# Minibinder variants against a bacterial GIY-YIG domain-containing protein

Target, a bacterial GIY-YIG domain-containing protein: MDDCARAGEAADGSAHGAALSEWSLYVLETAQGRLYTGISTDVARRLSEHEGGKRGARALRGKGPLTLCYQQVVGDRSRALKLEYRVKQLSVAAKRRLIAGELALDSLLGES

Starting binder: NSEKAYQRYRRLAKKFQALARKQGLSLEKIARAFQALNLIFRALQALGLPTIDEKFVEKLVEYFKKQ

Modelled complex:
Amino acid sequence: MDDCARAGEAADGSAHGAALSEWSLYVLETAQGRLYTGISTDVARRLSEHEGGKRGARALRGKGPLTLCYQQVVGDRSRALKLEYRVKQLSVAAKRRLIAGELALDSLLGES
Amino acid sequence: NSEKAYQRYRRLAKKFQALARKQGLSLEKIARAFQALNLIFRALQALGLPTIDEKFVEKLVEYFKKQ
Repeated sequence: MDDCARAGEAADGSAHGAALSEWSLYVLETAQGRLYTGISTDVARRLSEHEGGKRGARALRGKGPLTLCYQQVVGDRSRALKLEYRVKQLSVAAKRRLIAGELALDSLLGES
Repeated sequence: NSEKAYQRYRRLAKKFQALARKQGLSLEKIARAFQALNLIFRALQALGLPTIDEKFVEKLVEYFKKQ
């Protein structure tokens, strides 16, 4: 019974955000055609960090320009982490279905 | 089919972001405008309506350029 308690703590820690501090899941495509999955409370800032190199993911260094292919608000940090893990495990074909709107993100957690 | 839908959306997403960068939009505006594009694309697909096209993409970039 511990995953729900962690979610509440993340929301309480966001003293400056909206009352519903929200995480988004996003997918980027590199210039080389590789897909990268991430989560963030501010996708614009995170994309800027990835493009800048130093603060971004090491896997994305030198891989620009980066194209934002998918973005969805997913809820608290705990939920975002679970979804990030599930999306990273998807085949390329399944990621493409997600991007095209043919696979529901919530279905990856068994939710309807 | 799924591959055709993916490739069409990918091409539109790439055109949108390339045009927005060429027009000098900040990454913040690009991310916000992409949220709108993604929502509209998914809504049209869910409703079985014709998808967005390149002219819509151009108008969306112009709208966010003025914001």

All structures and outcomes described here are computed predictions, not measurements, and may not reflect real binding.

## Round 1: K14Y

The K14Y variant is predicted to bind more weakly than the starting design and is set aside. Lys14, on binder helix 1, forms a salt bridge with target Glu29 and rests against target Thr67. With tyrosine, the binder cannot be placed reliably, so its new contacts are unknown. Removing the positive charge opposite Glu29 is a plausible cause.

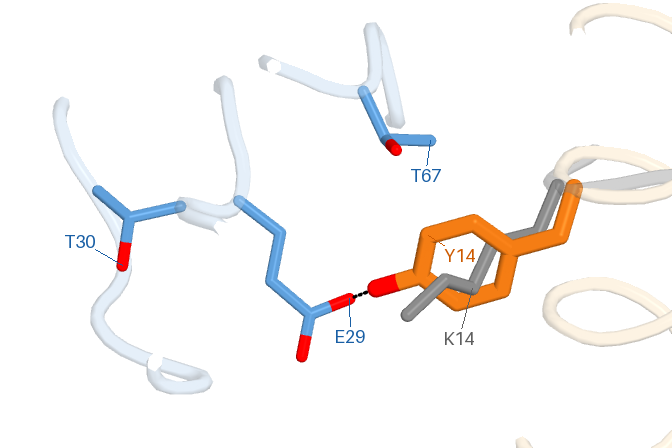
K14Y beside target Glu29, Thr30 and Thr67, with the old side chain in gray, the new one in orange and target residues in blue. The close-ups each come from a single predicted structure, whose polar contacts are dashed; the text goes by what most predictions agree on, which may be fewer bonds.

## Round 2: Y6D

In a word, the predicted outcome of Y6D is worse, and the starting design stands. Tyr6, on binder helix 1, lies against target Arg96 and Ile99, whereas the aspartate variant has no dependable bound arrangement. A short, charged side chain probably cannot replace the broad surface that the ring offers these residues, even with an arginine nearby.

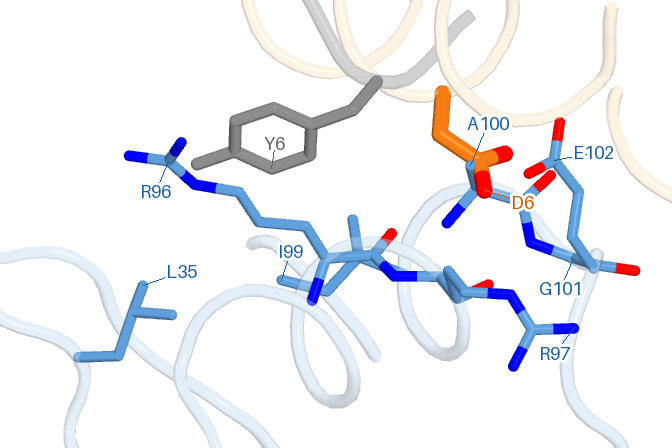
Y6D, overlaid on the earlier design's pose, with target residues including Arg96, Ile99 and Glu102.

## Round 3: F41M

F41M appears to leave predicted affinity about where it was and is not retained. Phe41, on binder helix 2, contacts target Ala100, while methionine finds no lasting partner. Binder Arg21 also loses its hydrogen bond to the backbone of target Leu66. Neither interaction seems to contribute much.

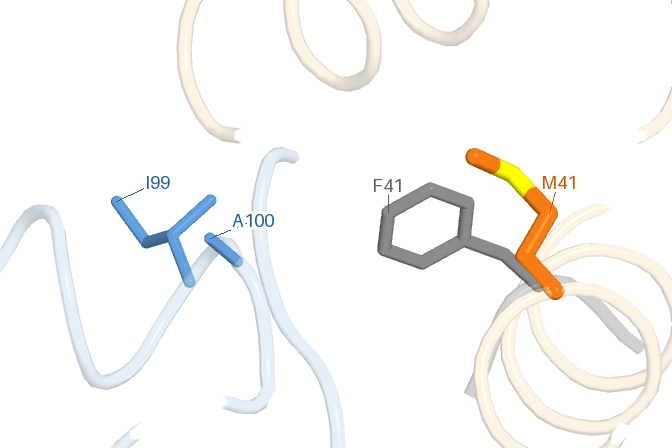
F41M beside target Ile99 and Ala100.

## Round 4: A31V

The A31V variant is predicted to bind far more strongly than the starting design and becomes the best design so far. Ala31, on binder helix 2, touches only target Ala44, but valine also reaches target Val43 and Leu68. Its branched, nonpolar side chain likely fills space that alanine leaves open over this hydrophobic patch. The gain comes despite loss of the hydrogen bond from binder Arg21 to the target Leu66 backbone.

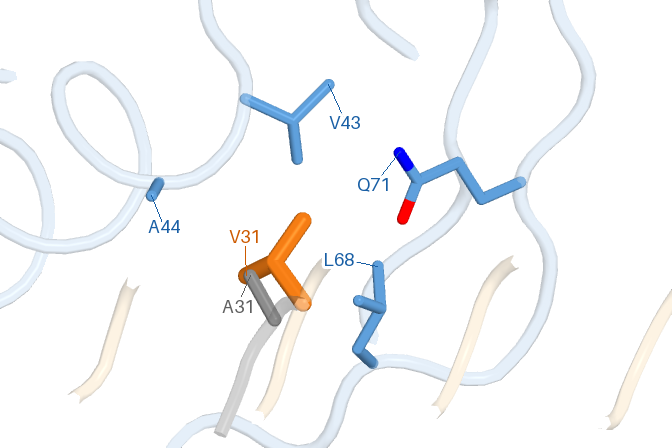
A31V with target Val43, Ala44, Leu68 and Gln71.

## Round 5: F34Y

The predicted result of F34Y is best summed up as far worse, so the A31V design stands. Phe34, on binder helix 2, lies along the target strand from Leu68 to Gln71. Tyrosine instead contacts target Thr67 and Leu68, and the salt bridge between binder Lys14 and target Glu29 disappears. The site may lack room for the added hydroxyl, forcing a shift that disturbs neighboring interactions.

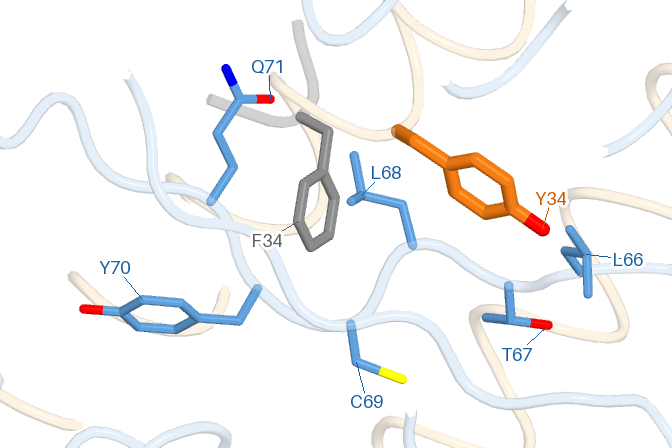
F34Y with the target segment from Leu66 to Gln71.

## Round 6: R10P

R10P appears to leave predicted affinity much lower and is discarded. Arg10, on binder helix 1, lies against target Glu29 and forms a salt bridge with it, whereas proline touches target Ile99. Nearby, binder Ser2 loses its hydrogen bond to target Glu102, binder Glu3 loses its salt bridge to target Arg96, and binder Tyr6 trades target Ile99 for Glu102. The return of the bond from binder Arg21 to target Leu66 does not compensate. Proline removes the charge and, lacking a backbone NH, probably distorts the helix as well.

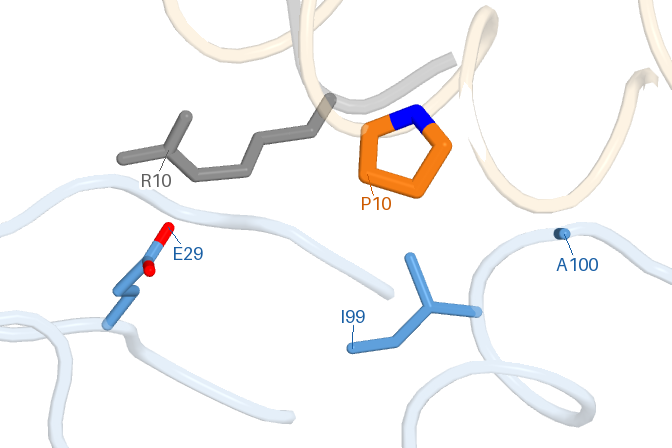
R10P with target Glu29, Ile99 and Ala100.

## Round 7: L27P

The L27P variant is expected to bind about as strongly as the best design so far and is not carried forward. Leu27, on binder helix 2, sits against target Ala44, Leu47 and Ser48, while proline only grazes Ala44 and Ser48. This packing therefore seems dispensable. The position also lies near the start of its helix, where proline is generally easier to accommodate.

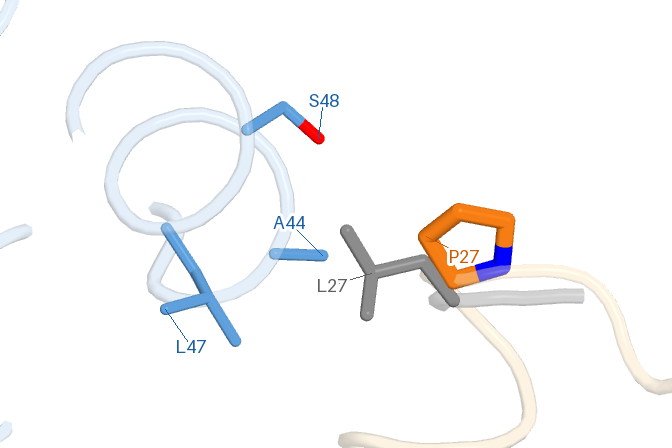
L27P beside target Ala44, Leu47 and Ser48.

## Round 8: F34A

In a word, the prediction for F34A is better, making A31V/F34A the best design so far. Alanine keeps the contact with target Leu68 but gives up those that the ring makes with Cys69, Tyr70 and Gln71. Meanwhile, binder Tyr9 settles against target Cys69 and hydrogen bonds to its backbone, and binder Tyr6 gains a hydrogen bond to target Glu29. The bulky ring may have kept helix 1 from seating well, which suggests that a residue with extensive contacts can still hinder the interface.

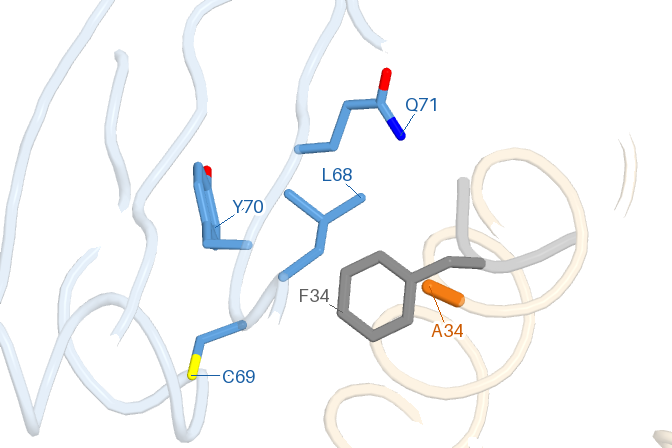
F34A with target Leu68, Cys69, Tyr70 and Gln71.

## Round 9: K14N

K14N would seem to lower the computed affinity, and lysine is retained. Binder Lys14 forms a salt bridge with target Glu29, whereas the shorter, neutral asparagine hydrogen bonds to target Thr67. Together with K14Y, this suggests that the position needs a positive charge within reach of Glu29, and that polarity alone is insufficient.

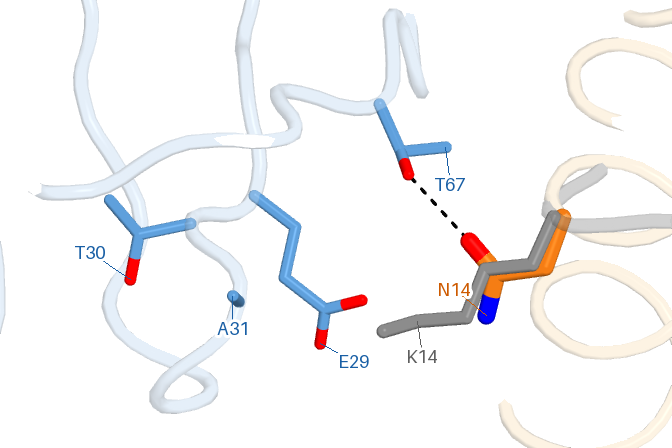
K14N with target Glu29, Thr30, Ala31 and Thr67.

## Round 10: R10P

Evaluated on the A31V/F34A background, R10P gives a binder predicted to bind far more weakly, and it is again discarded. The salt bridge from binder Arg10 to target Glu29 gives way to glancing contact with target Glu29 and Arg96. Binder Glu3 loses its salt bridge to Arg96, and binder Tyr6 loses both its hydrogen bond to Glu29 and its packing against target Ile99. As in round 6, the spread of these losses points to a disturbed helix 1.

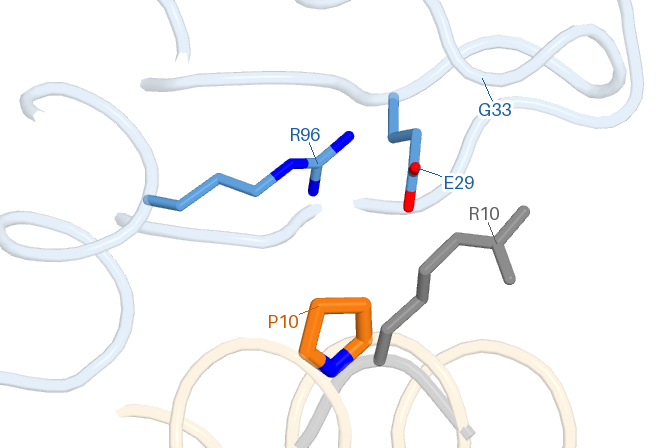
R10P with target Glu29, Gly33 and Arg96.

## Round 11: Q35E

The predicted effect of Q35E can be summed up as neutral, and the mutation is not kept. At this position on binder helix 2, glutamine and glutamate both rest against target Gln71. Their similar shapes presumably preserve the contact, with little apparent effect from the added charge.

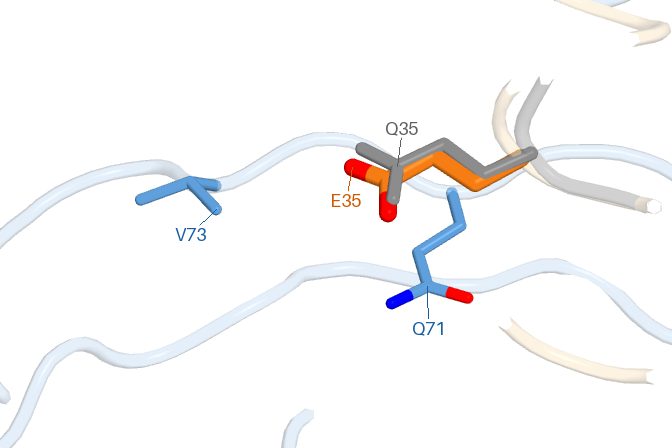
Q35E beside target Gln71 and Val73.

## Round 12: Y9K

Y9K appears to leave modelled affinity lower and is set aside. Tyr9, on binder helix 1, spans target Cys69 and Ile99 and hydrogen bonds to the Cys69 backbone. Lysine engages only Ile99, through packing and a backbone hydrogen bond. Binder Tyr6 and Asn38 lose their hydrogen bonds to target Glu29 and Cys69, respectively, and binder Val31 leaves target Leu68. New contacts from binder Gln17 and Gln45 to target Leu66 and Gly101 do not make up the difference. The tyrosine probably helps hold both helices in position against the target strand.

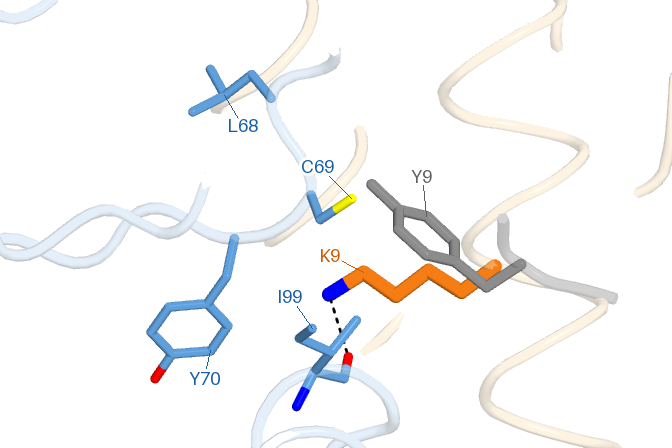
Y9K with target Leu68, Cys69, Tyr70 and Ile99.

## Round 13: A34E

The A34E variant is predicted to bind more weakly than the best design so far, so alanine stays. Like binder Ala34, glutamate touches target Leu68, and it adds a modelled hydrogen bond to that residue's backbone. However, binder Tyr9 loses its bond to the target Cys69 backbone. A larger side chain may crowd the site again, and partly burying a carboxylate is generally costly.

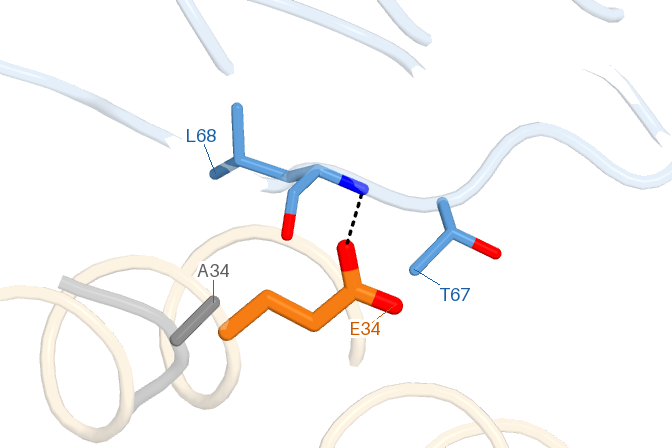
A34E beside target Thr67 and Leu68.

## Round 14: E28F

In a word, the computed effect of E28F is neutral, and it is not carried forward. Glu28, on binder helix 2, only brushes target Ala44, and phenylalanine does the same. Binder Gln17 gains a hydrogen bond to the target Leu66 backbone without evident benefit. Position 28 seems too peripheral for a large hydrophobic group to bury useful surface.

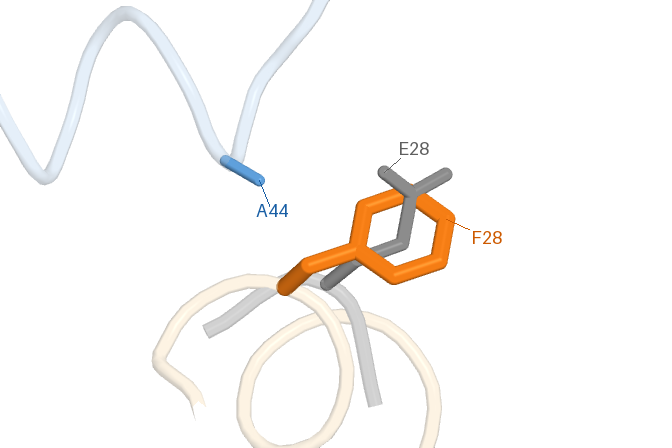
E28F beside target Ala44.

## Round 15: Y9V

Y9V would seem to reduce predicted affinity, and tyrosine is retained. Valine still touches target Ile99 but loses the packing and backbone hydrogen bond that binder Tyr9 makes with target Cys69. Binder Asn38 also disengages from target Cys69 and Tyr70, and binder Ala34 from target Leu68, although binder Gln35 gains a hydrogen bond to target Gln71. As with lysine, contact with Ile99 alone appears insufficient.

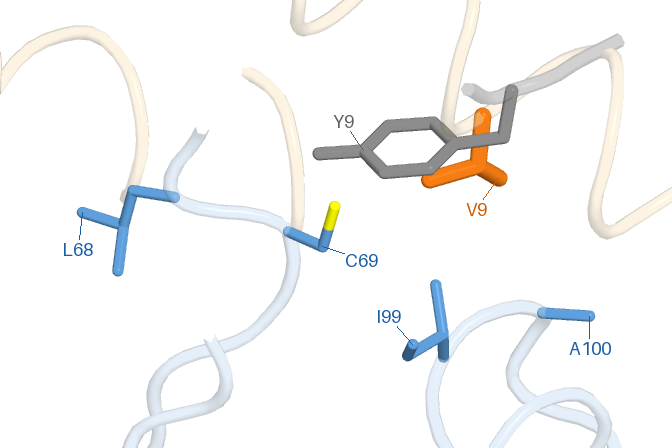
Y9V with target Leu68, Cys69, Ile99 and Ala100.

## Round 16: F16A

The F16A variant is predicted to bind more strongly, and F16A/A31V/F34A becomes the best design so far. Neither phenylalanine nor alanine at this position on binder helix 1 makes persistent contact with the target, so the contacts do not explain the gain. An indirect effect on helix stability or on packing within the binder is possible.

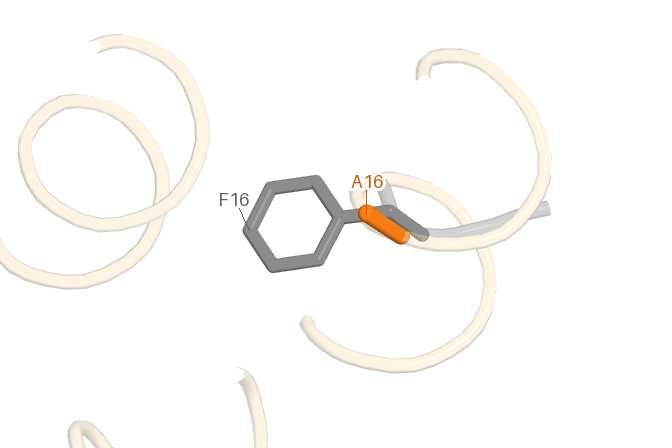
F16A, with no target residue close enough to be drawn.

## Round 17: A34G

The predicted outcome of A34G is, in a word, worse, and the mutation is dropped. Binder Ala34 rests on target Leu68, whereas glycine only skims target Gln71. Binder Gln17 also loses its packing against Leu68, while gaining a hydrogen bond to the target Leu66 backbone. The alanine methyl group probably supplies useful nonpolar contact, and glycine may additionally loosen helix 2.

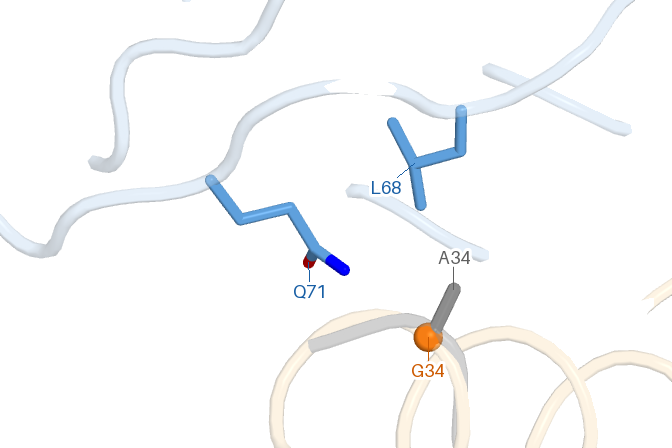
A34G beside target Leu68 and Gln71.

## Final design and target preferences

The best design overall carries F16A/A31V/F34A. It is predicted to bind far more strongly than the starting design, and its interface is modelled with confidence.

Final binder: NSEKAYQRYRRLAKKAQALARKQGLSLEKIVRAAQALNLIFRALQALGLPTIDEKFVEKLVEYFKKQ

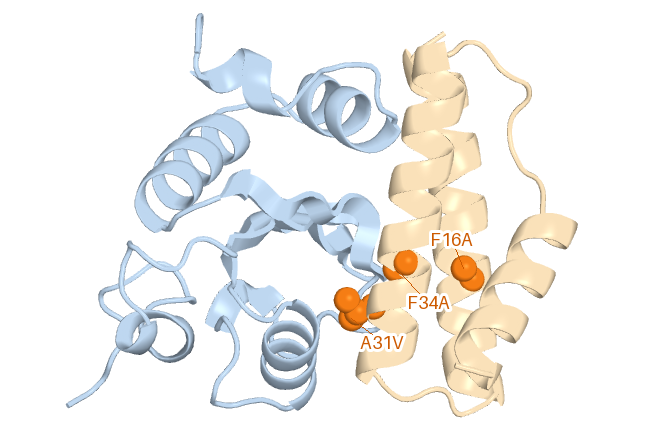
The final complex, with the target in pale blue, the binder in pale orange and the side chains changed by F16A/A31V/F34A as orange spheres.

On binder helix 1, the predictions favor tyrosines at positions 6 and 9 and long, positively charged side chains at positions 10 and 14. Tyr6 covers target Arg96 and Ile99 and hydrogen bonds to target Glu29, while Tyr9 links target Ile99 to the Cys69 backbone. Arg10 and Lys14 both pair with Glu29. Every replacement tried at these positions lowers predicted affinity, although position 10 is probed only with proline, which leaves the roles of charge and backbone shape unresolved.

On binder helix 2, the predictions favor compact nonpolar side chains sized to the surface around target Leu68. Valine suits position 31, where it also reaches target Val43 and Ala44, and alanine suits position 34. Binder Glu3 and Arg21 add salt bridges to target Arg96 and Glu51, and binder Gln17, Asn38 and Arg42 hydrogen bond along the backbone of the target strand, but none of these is tested by mutation. Binder positions 27, 28, 35 and 41 each tolerate the one substitution tried, and alanine is preferred to phenylalanine at position 16, away from the interface.

The predictions disfavor proline at binder position 10, loss of the positive charge at position 14, and replacement of either interface tyrosine with a side chain that cannot span its partners. At position 34, they weigh against aromatic bulk, a negative charge and removal of the side chain altogether.